# A nanobody against a DUF1844 protein from Myxococcia

A glycine lies partway along a helix of the target, a DUF1844 domain-containing protein from Myxococcia. Having no side chain, it leaves room between a valine and a phenylalanine on neighbouring turns. A second helix and a charged N-terminal tail make up most of the remaining site.

Target sequence: MADEKKPAPIDFYTFCVSLGSSAFVHMGDAPHPETGEAHANLVLAQQTIDILGMLQDKTKGNLTEEEARFLDNLLDDLRLRYVTKASGKG

Starting nanobody (VHH): QVQLVESGGGLVRTGGSLRLSCAASGSNAALGLWKWYRQAPGLQREWIATIAFFGLTAYASSVEGRFTGSRENEETVYLYLNNLEPEDTAVYYCEVIDGFDLFSYWGQGTQVTVSS

This is the structural model for those sequences.
Amino acid sequence: MADEKKPAPIDFYTFCVSLGSSAFVHMGDAPHPETGEAHANLVLAQQTIDILGMLQDKTKGNLTEEEARFLDNLLDDLRLRYVTKASGKG
Amino acid sequence: QVQLVESGGGLVRTGGSLRLSCAASGSNAALGLWKWYRQAPGLQREWIATIAFFGLTAYASSVEGRFTGSRENEETVYLYLNNLEPEDTAVYYCEVIDGFDLFSYWGQGTQVTVSS
């Protein structure tokens, strides 16, 4: 049964996805939600990826195995995309 | 706003397979978490799968190894249901959690019925 639109409960996965989505937009790989335009800003992309990296460090030893794997895979994807964009291969 | 349509449900025999799809439209739905749930009559809705926009998947233990989720493109995810059993009979729902506004959006559901 469909429910009405409502804010999702915040958890580790939705928090990480929010930051990951922002990084994708900053790499120009998805349109900006407010403007509808894709525009790369690699400084902001790097900053967002660094925030996720700091999150990984600060949560070490406190994540479930699934949470750790989730964040690890997200960071691997974002870092590879960033390197590709920064090198001009993208 | 994001709008979701599930499809692919139907009647299938025990041991059979189905492919469910969830099609979404709207800004940034593709950058969120896609989740599948099911609800049998008289029971609480059960989470069964998550598909992140970067490709990672996770499954409830009750379906792991039998169900596989995949992202087809920015607007569509699939859930492959294999080795279906009568206890898999339920209405299957897709949810998208938008990566920017963090709102939860739901479809109307698609019925899966597994006969013995």
């Amino acid at each position: 049964m469909a429910d009405e639109k409502k804010p999702a409960p915040i958890d580790f996965y939705t928090f990480c996805v929010s930051l990951g989505s922002s990084a994708f937009v900053h790499m120009g790989d998805a349109p900006h939600p407010e403007t509808g335009e894709a525009h790369a800003n690699l400084v902001l992309a790097q900053q967002t990826i660094d925030i996720l990296g700091m999150l990984q460090d600060k949560t070490k030893g406190n994540l479930t195995e699934e949470e750790a794997r989730f964040l690890d895979n997200l960071l691997d994807d974002l870092r590879l995309r960033y390197v590709t964009k920064a090198s001009g291969k993208g | 706003q994001v709008q979701l349509v599930e499809s692919g449900g139907g009647l299938v025999r025990t041991g059979g397979s189905l492919r469910l799809s969830c099609a979404a439209s709207g800004s940034n739905a593709a950058l969120g978490l896609w989740k599948w749930y099911r609800q049998a009559p008289g029971l609480q809705r059960e989470w069964i799968a998550t598909i992140a926009f970067f490709g990672l998947t996770a499954y409830a233990s009750s379906v792991e190894g039998r169900f596989t989720g995949s992202r087809e493109n920015e607007e569509t995810v699939y859930l492959y249901l294999n080795n279906l059993e009568p206890e898999d009979t339920a209405v299957y729902y897709c949810e998208v959690i938008d990566g920017f506004d963090l709102f939860s959006y739901w479809g109307q559901g698609t019925q899966v019925t597994v006969s013995s």

Residues are numbered sequentially along each chain, not by an antibody scheme. At the start, binder F53 covers the glycine, target G20. CDR1 and CDR2 lie mainly over the helices, while CDR3 extends along the tail. All structures and binding outcomes here are computational estimates, and none has been measured. Each mutant is made from, and compared with, the best design so far, called the template.

## 1. A30E and G99P

A30E in CDR1 and G99P in CDR3 together are expected to enhance affinity greatly, and the mutant becomes the template. Binder G99 only grazes target V17, S18 and S21, whereas P99 rests on S21 and makes a backbone hydrogen bond to S18. Binder residue 30 has no persistent contact in either form. Elsewhere, binder K35 gains a hydrogen bond to target T14, and binder W47 meets target Y13. Proline may hold the loop in a useful shape, although its effect is not isolated.

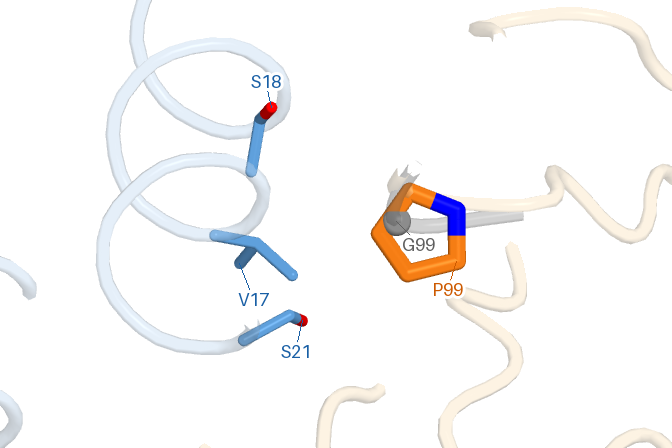
G99P beside target V17, S18 and S21, with the old side chain gray, the new one orange and target residues blue. The close-ups each come from a single predicted structure, whose polar contacts are dashed; the text follows the consensus of the predictions, so the two can differ.

## 2. E30G and P99G

With E30G and P99G, the mutant ranks far lower, and the template stands. Glycine at binder position 99 gives up the hydrogen bond to target S18, and binder K35 loses its links to target D11 and T14. Binder position 30 still lacks a steady partner. The reversal fits a role for proline's rigidity, but either glycine could loosen its loop.

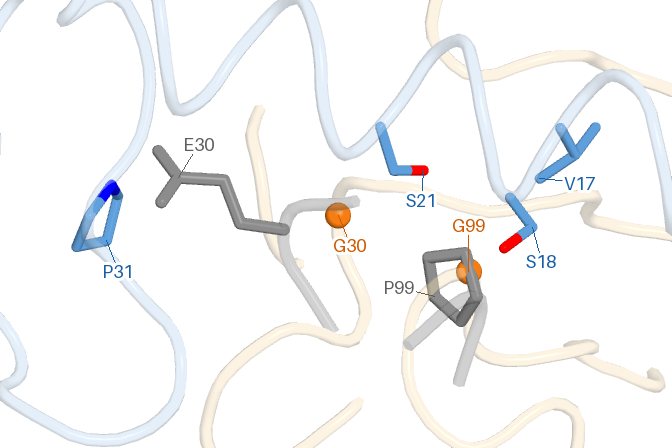
P99G and E30G, shown with target V17, S18, S21 and P31.

## 3. A52M

The CDR2 edit A52M makes the nanobody far less likely to bind, by the model, and is dropped. Binder A52 sits against target F70, but with methionine there the complex cannot be predicted reliably. A spot that suits a methyl group probably lacks room for the longer side chain, however hydrophobic it is.

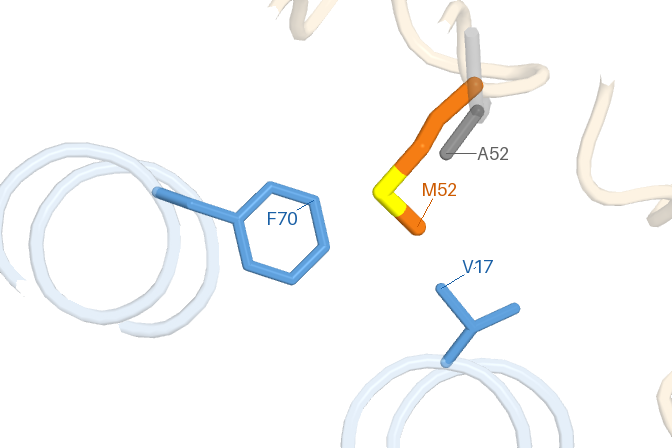
A52M near target V17 and F70.

## 4. K35F

K35F, in CDR1, is expected to reduce affinity sharply, so lysine stays. Binder K35 forms a salt bridge with target D11 and a hydrogen bond to target T14. A phenyl ring can supply neither, and the model finds no convincing placement for the mutant. Lost polar pairing and added bulk are both plausible causes.

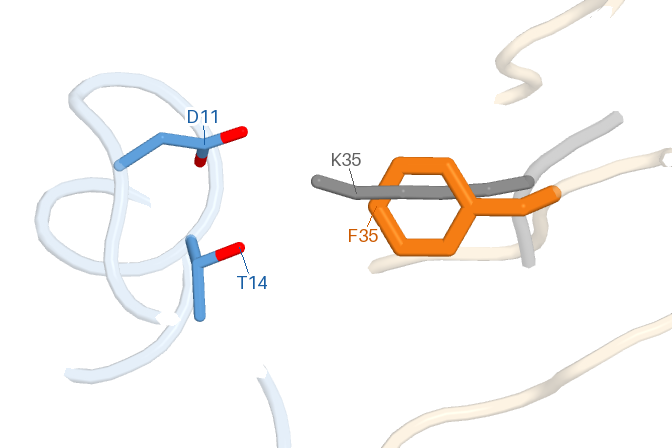
K35F with target D11 and T14.

## 5. L56Y and L102W

Combining L56Y in CDR2 with L102W in CDR3 gives a mutant that ranks lower, and both leucines remain. Binder L56 lies against target F70, N73 and L74, while tyrosine touches R69 and F70. Binder W102 keeps the backbone bond to target A8 and reaches beyond target I10 to T14, F15 and S18. However, binder L33 leaves target T14 and V17, and binder K35 loses its salt bridge. Either larger ring may win its own contacts by displacing others.

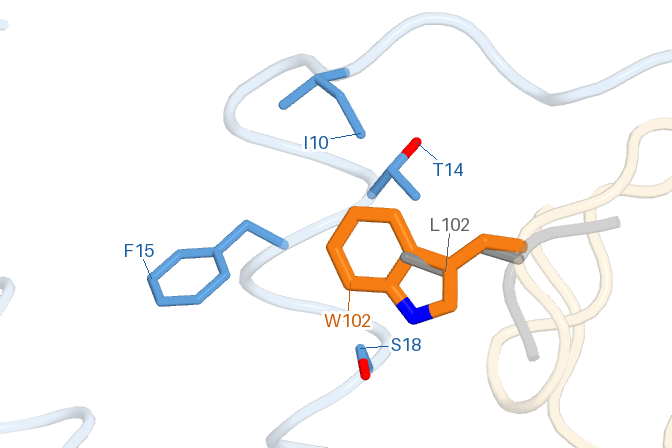
L102W among target I10, T14, F15 and S18.

## 6. L56I and P99R

L56I paired with P99R is far less likely to bind, by the model, and neither edit is kept. In the template, binder L56 meets target F70, N73 and L74, and binder P99 engages target S18 and S21. The mutant yields no dependable structure for comparison. Arginine removes proline's backbone restraint and isoleucine branches closer to the backbone than leucine, so either could disturb the fit.

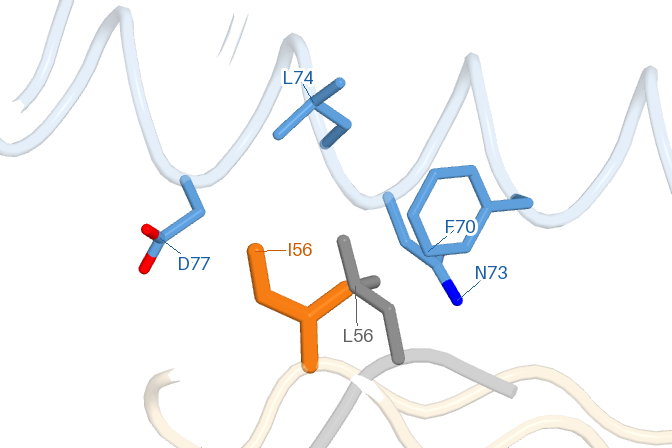
L56I beside target F70, N73, L74 and D77.

## 7. F103N

F103N, in CDR3, ranks lower and is set aside. The ring of binder F103 lies along target K5, K6 and P7, whereas asparagine finds no lasting contact. The salt bridge from binder D101 to target K5 also disappears. Although the tail is charged, its lysine stems and proline ring offer hydrocarbon surface, which a short amide probably covers poorly.

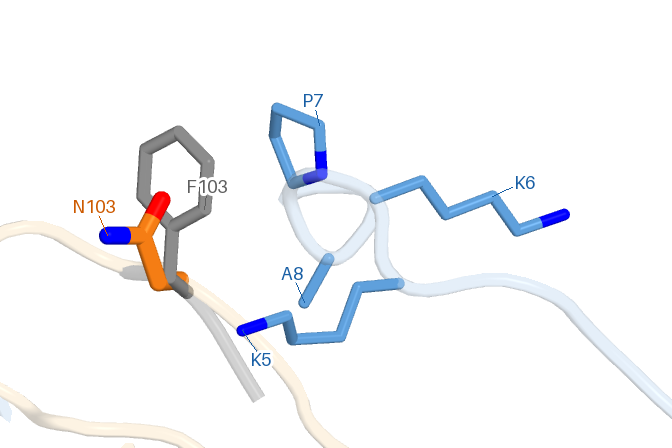
F103N alongside target K5, K6, P7 and A8.

## 8. E30G and Y59T

Together, E30G and the CDR2 edit Y59T are expected to reduce affinity greatly, leaving the template unchanged. Binder Y59 makes a backbone hydrogen bond to target E66, which threonine merely brushes. Binder K35 also loses its bond to target T14, and binder W47 parts from target Y13. Tyrosine may help position the backbone, but binder G30, though without steady contacts, also appears in mutant 2 and could share the blame.

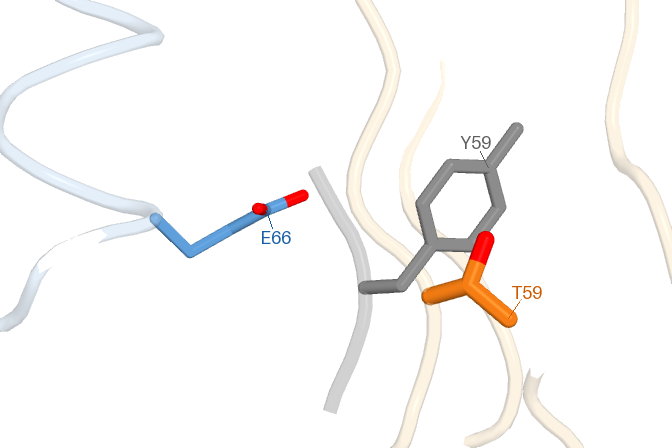
Y59T next to target E66.

## 9. F53H and S104P

The mutant carrying F53H in CDR2 and S104P in CDR3 ranks lower and is not retained. Binder F53 covers target V17, G20 and L74, while the smaller, more polar histidine only skims target S21. Binder P104 touches target P7 and A8 but loses serine's backbone bond to target K6, consistent with proline's lack of an amide hydrogen. Either loss could explain the result.

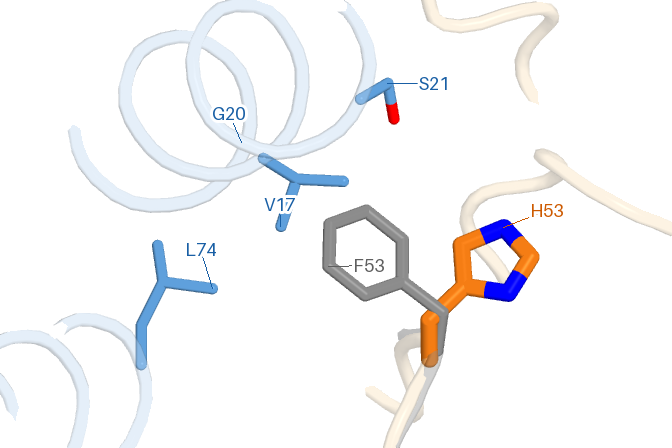
F53H with target V17, G20, S21 and L74.

## 10. L31R

L31R, in CDR1, leaves predicted affinity about the same, and the template keeps leucine. Binder L31 rests on target F24 and A30, whereas arginine makes only glancing contact with target P31. That hydrophobic packing apparently contributes little, or its loss is offset in ways the contacts do not show.

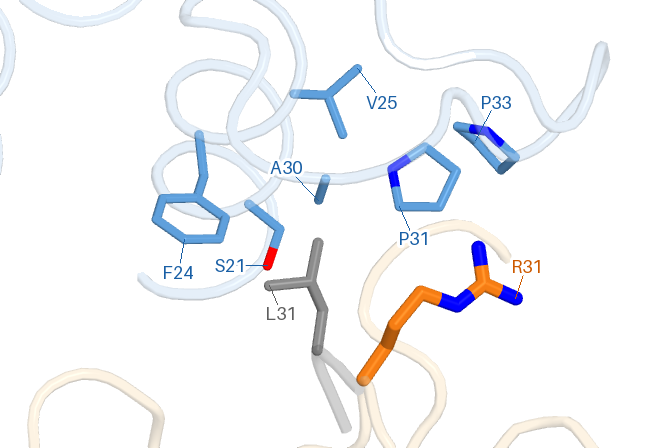
L31R near target S21, F24, V25, A30, P31 and P33.

## 11. S104T

By the model, S104T makes binding far less likely, so serine stays. Binder T104 preserves the backbone bond to target K6 and the contact with target A8, and adds packing against K6. Yet binder D101 loses its salt bridge to target K5, and binder Q3 and Y105 separate from target D3. The extra methyl group may shift the tail, though these changes do not fully explain so large a penalty.

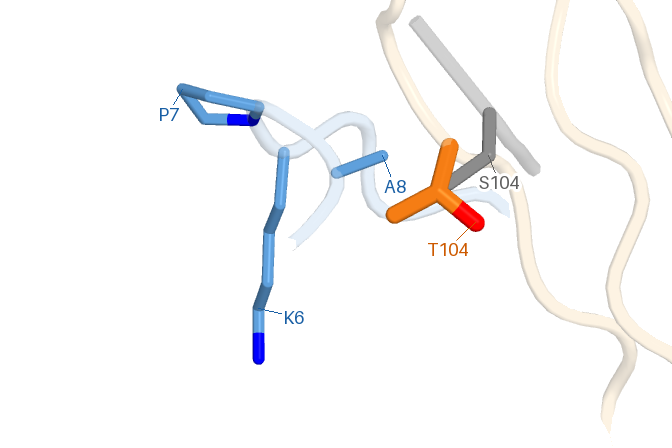
S104T beside target K6, P7 and A8.

## 12. E30L and Y105M

E30L with the CDR3 edit Y105M ranks about level with the template and does not replace it. Binder L30 comes just within reach of target D29 and A30. Binder M105 keeps tyrosine's contact with target K5 but not those with D3 and E4. Unless the edits offset each other, neither the glutamate nor the aromatic ring seems essential.

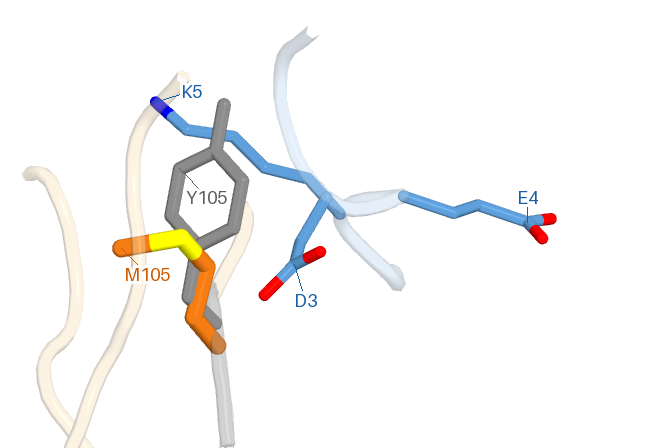
Y105M with target D3, E4 and K5.

## 13. G32A

G32A, in CDR1, is expected to enhance affinity, and it enters the template. Neither residue has a steady target contact, so the contacts do not explain the gain. Alanine restricts the backbone more than glycine does and may settle the loop between binder L31 and L33.

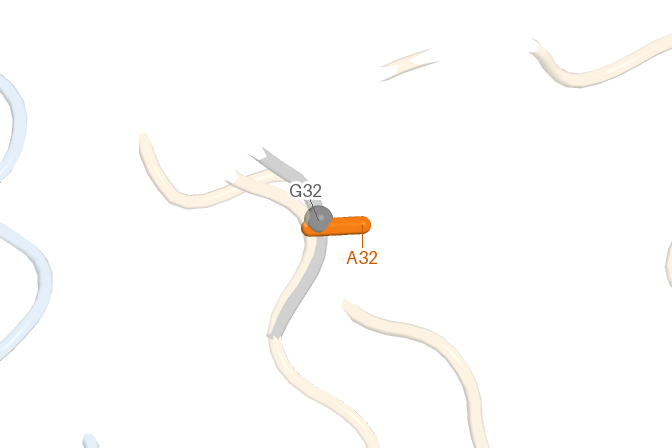
G32A, with no target residue close enough to be drawn.

## 14. F54N

After F54N in CDR2, the nanobody is about as likely to bind, by the model, and phenylalanine is retained. In the current template, binder F54 lies against target F24, D77, L78 and R81. Asparagine exchanges this packing for a hydrogen bond to D77, while binder F53 loses touch with target L74. At this partly charged patch, a polar bond may compensate for the missing ring.

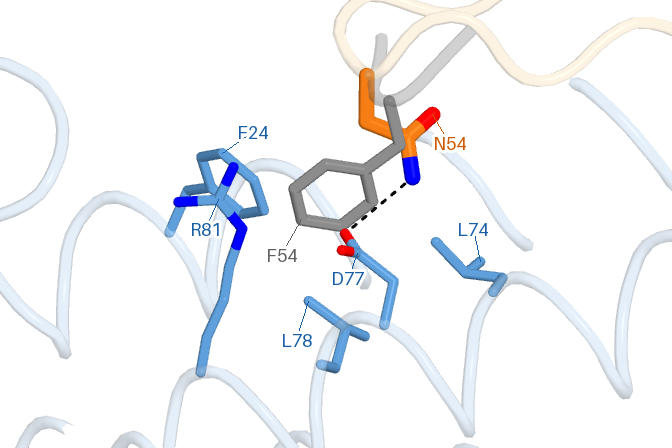
F54N among target F24, L74, D77, L78 and R81.

## 15. F103E

F103E is expected to reduce affinity and is not carried forward. Binder E103 touches target K5 and forms a salt bridge with it, but gives up the ring's contacts with target K6 and P7. Binder D101 meanwhile loses its own bridge to that lysine, so one ion pair simply replaces another. As with asparagine, the likely cost is poorer nonpolar coverage of the tail.

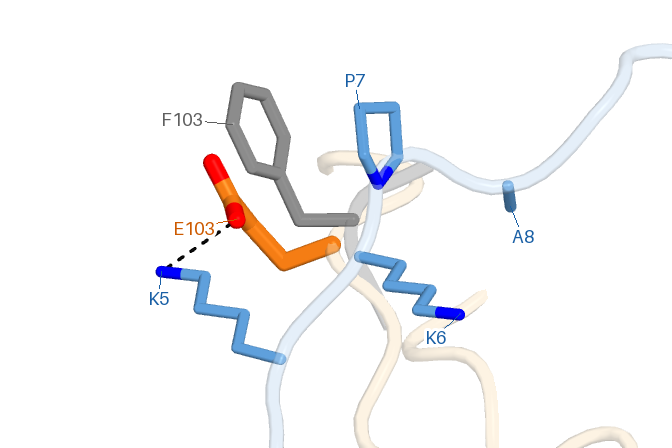
F103E alongside target K5, K6, P7 and A8.

## 16. F53Y and Y105F

With F53Y and Y105F, the mutant ranks higher and becomes the template. Binder Y53 still covers target V17, G20 and L74, now reaches target F24, and hydrogen-bonds to the target backbone at V17 and S21. The absence of a side chain on target G20 probably lets the hydroxyl approach the helix. Binder F105 keeps contact with target E4 and K5 and adds D3. The new hydrogen bonds are an attractive explanation, but neither edit is tested alone.

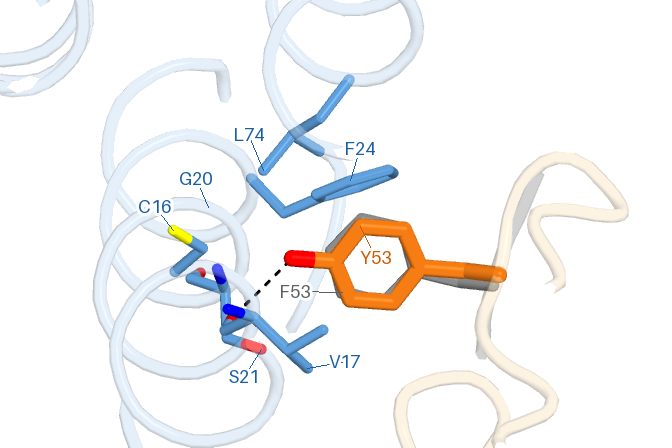
F53Y with target C16, V17, G20, S21, F24 and L74.

## The final design and what the target favors

Mutant 16 is the best design overall, carrying A30E, G32A, F53Y, G99P and Y105F. It ranks far higher than the starting nanobody, and its interface is predicted with confidence.

Final sequence: QVQLVESGGGLVRTGGSLRLSCAASGSNAELALWKWYRQAPGLQREWIATIAYFGLTAYASSVEGRFTGSRENEETVYLYLNNLEPEDTAVYYCEVIDPFDLFSFWGQGTQVTVSS

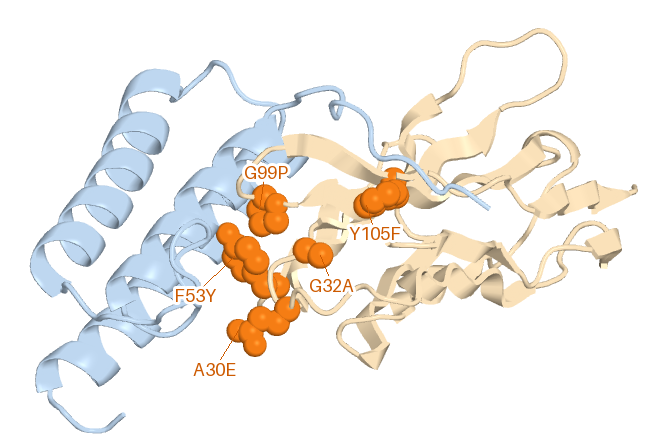
The final complex, with the target pale blue, the binder pale orange and side chains that differ from the start as orange spheres.

On the helices, the predictions favor an aromatic ring at binder position 53 over target G20, with tyrosine able to bond to the nearby backbone. They also favor a small residue at binder 52 against target F70, and lysine at binder 35 for target D11 and T14. Binder L56, Y59 and P99 appear worth keeping, although that evidence comes from paired edits. Alanine is preferred to glycine at binder 32, while binder positions 31 and 54 tolerate the polar replacements tried.

Along the tail, the predictions favor backbone pairing of binder L102 and S104 with target A8 and K6, a phenyl ring at binder 103, and an undisturbed salt bridge from binder D101 to target K5. Binder position 105 seems more permissive. The binder edits they warn against are added bulk at 52, a nonpolar ring at 35, polar replacements at 103 and even the modest step to threonine at 104. Glycine at 30 or 99 and proline at 104 are also suspect.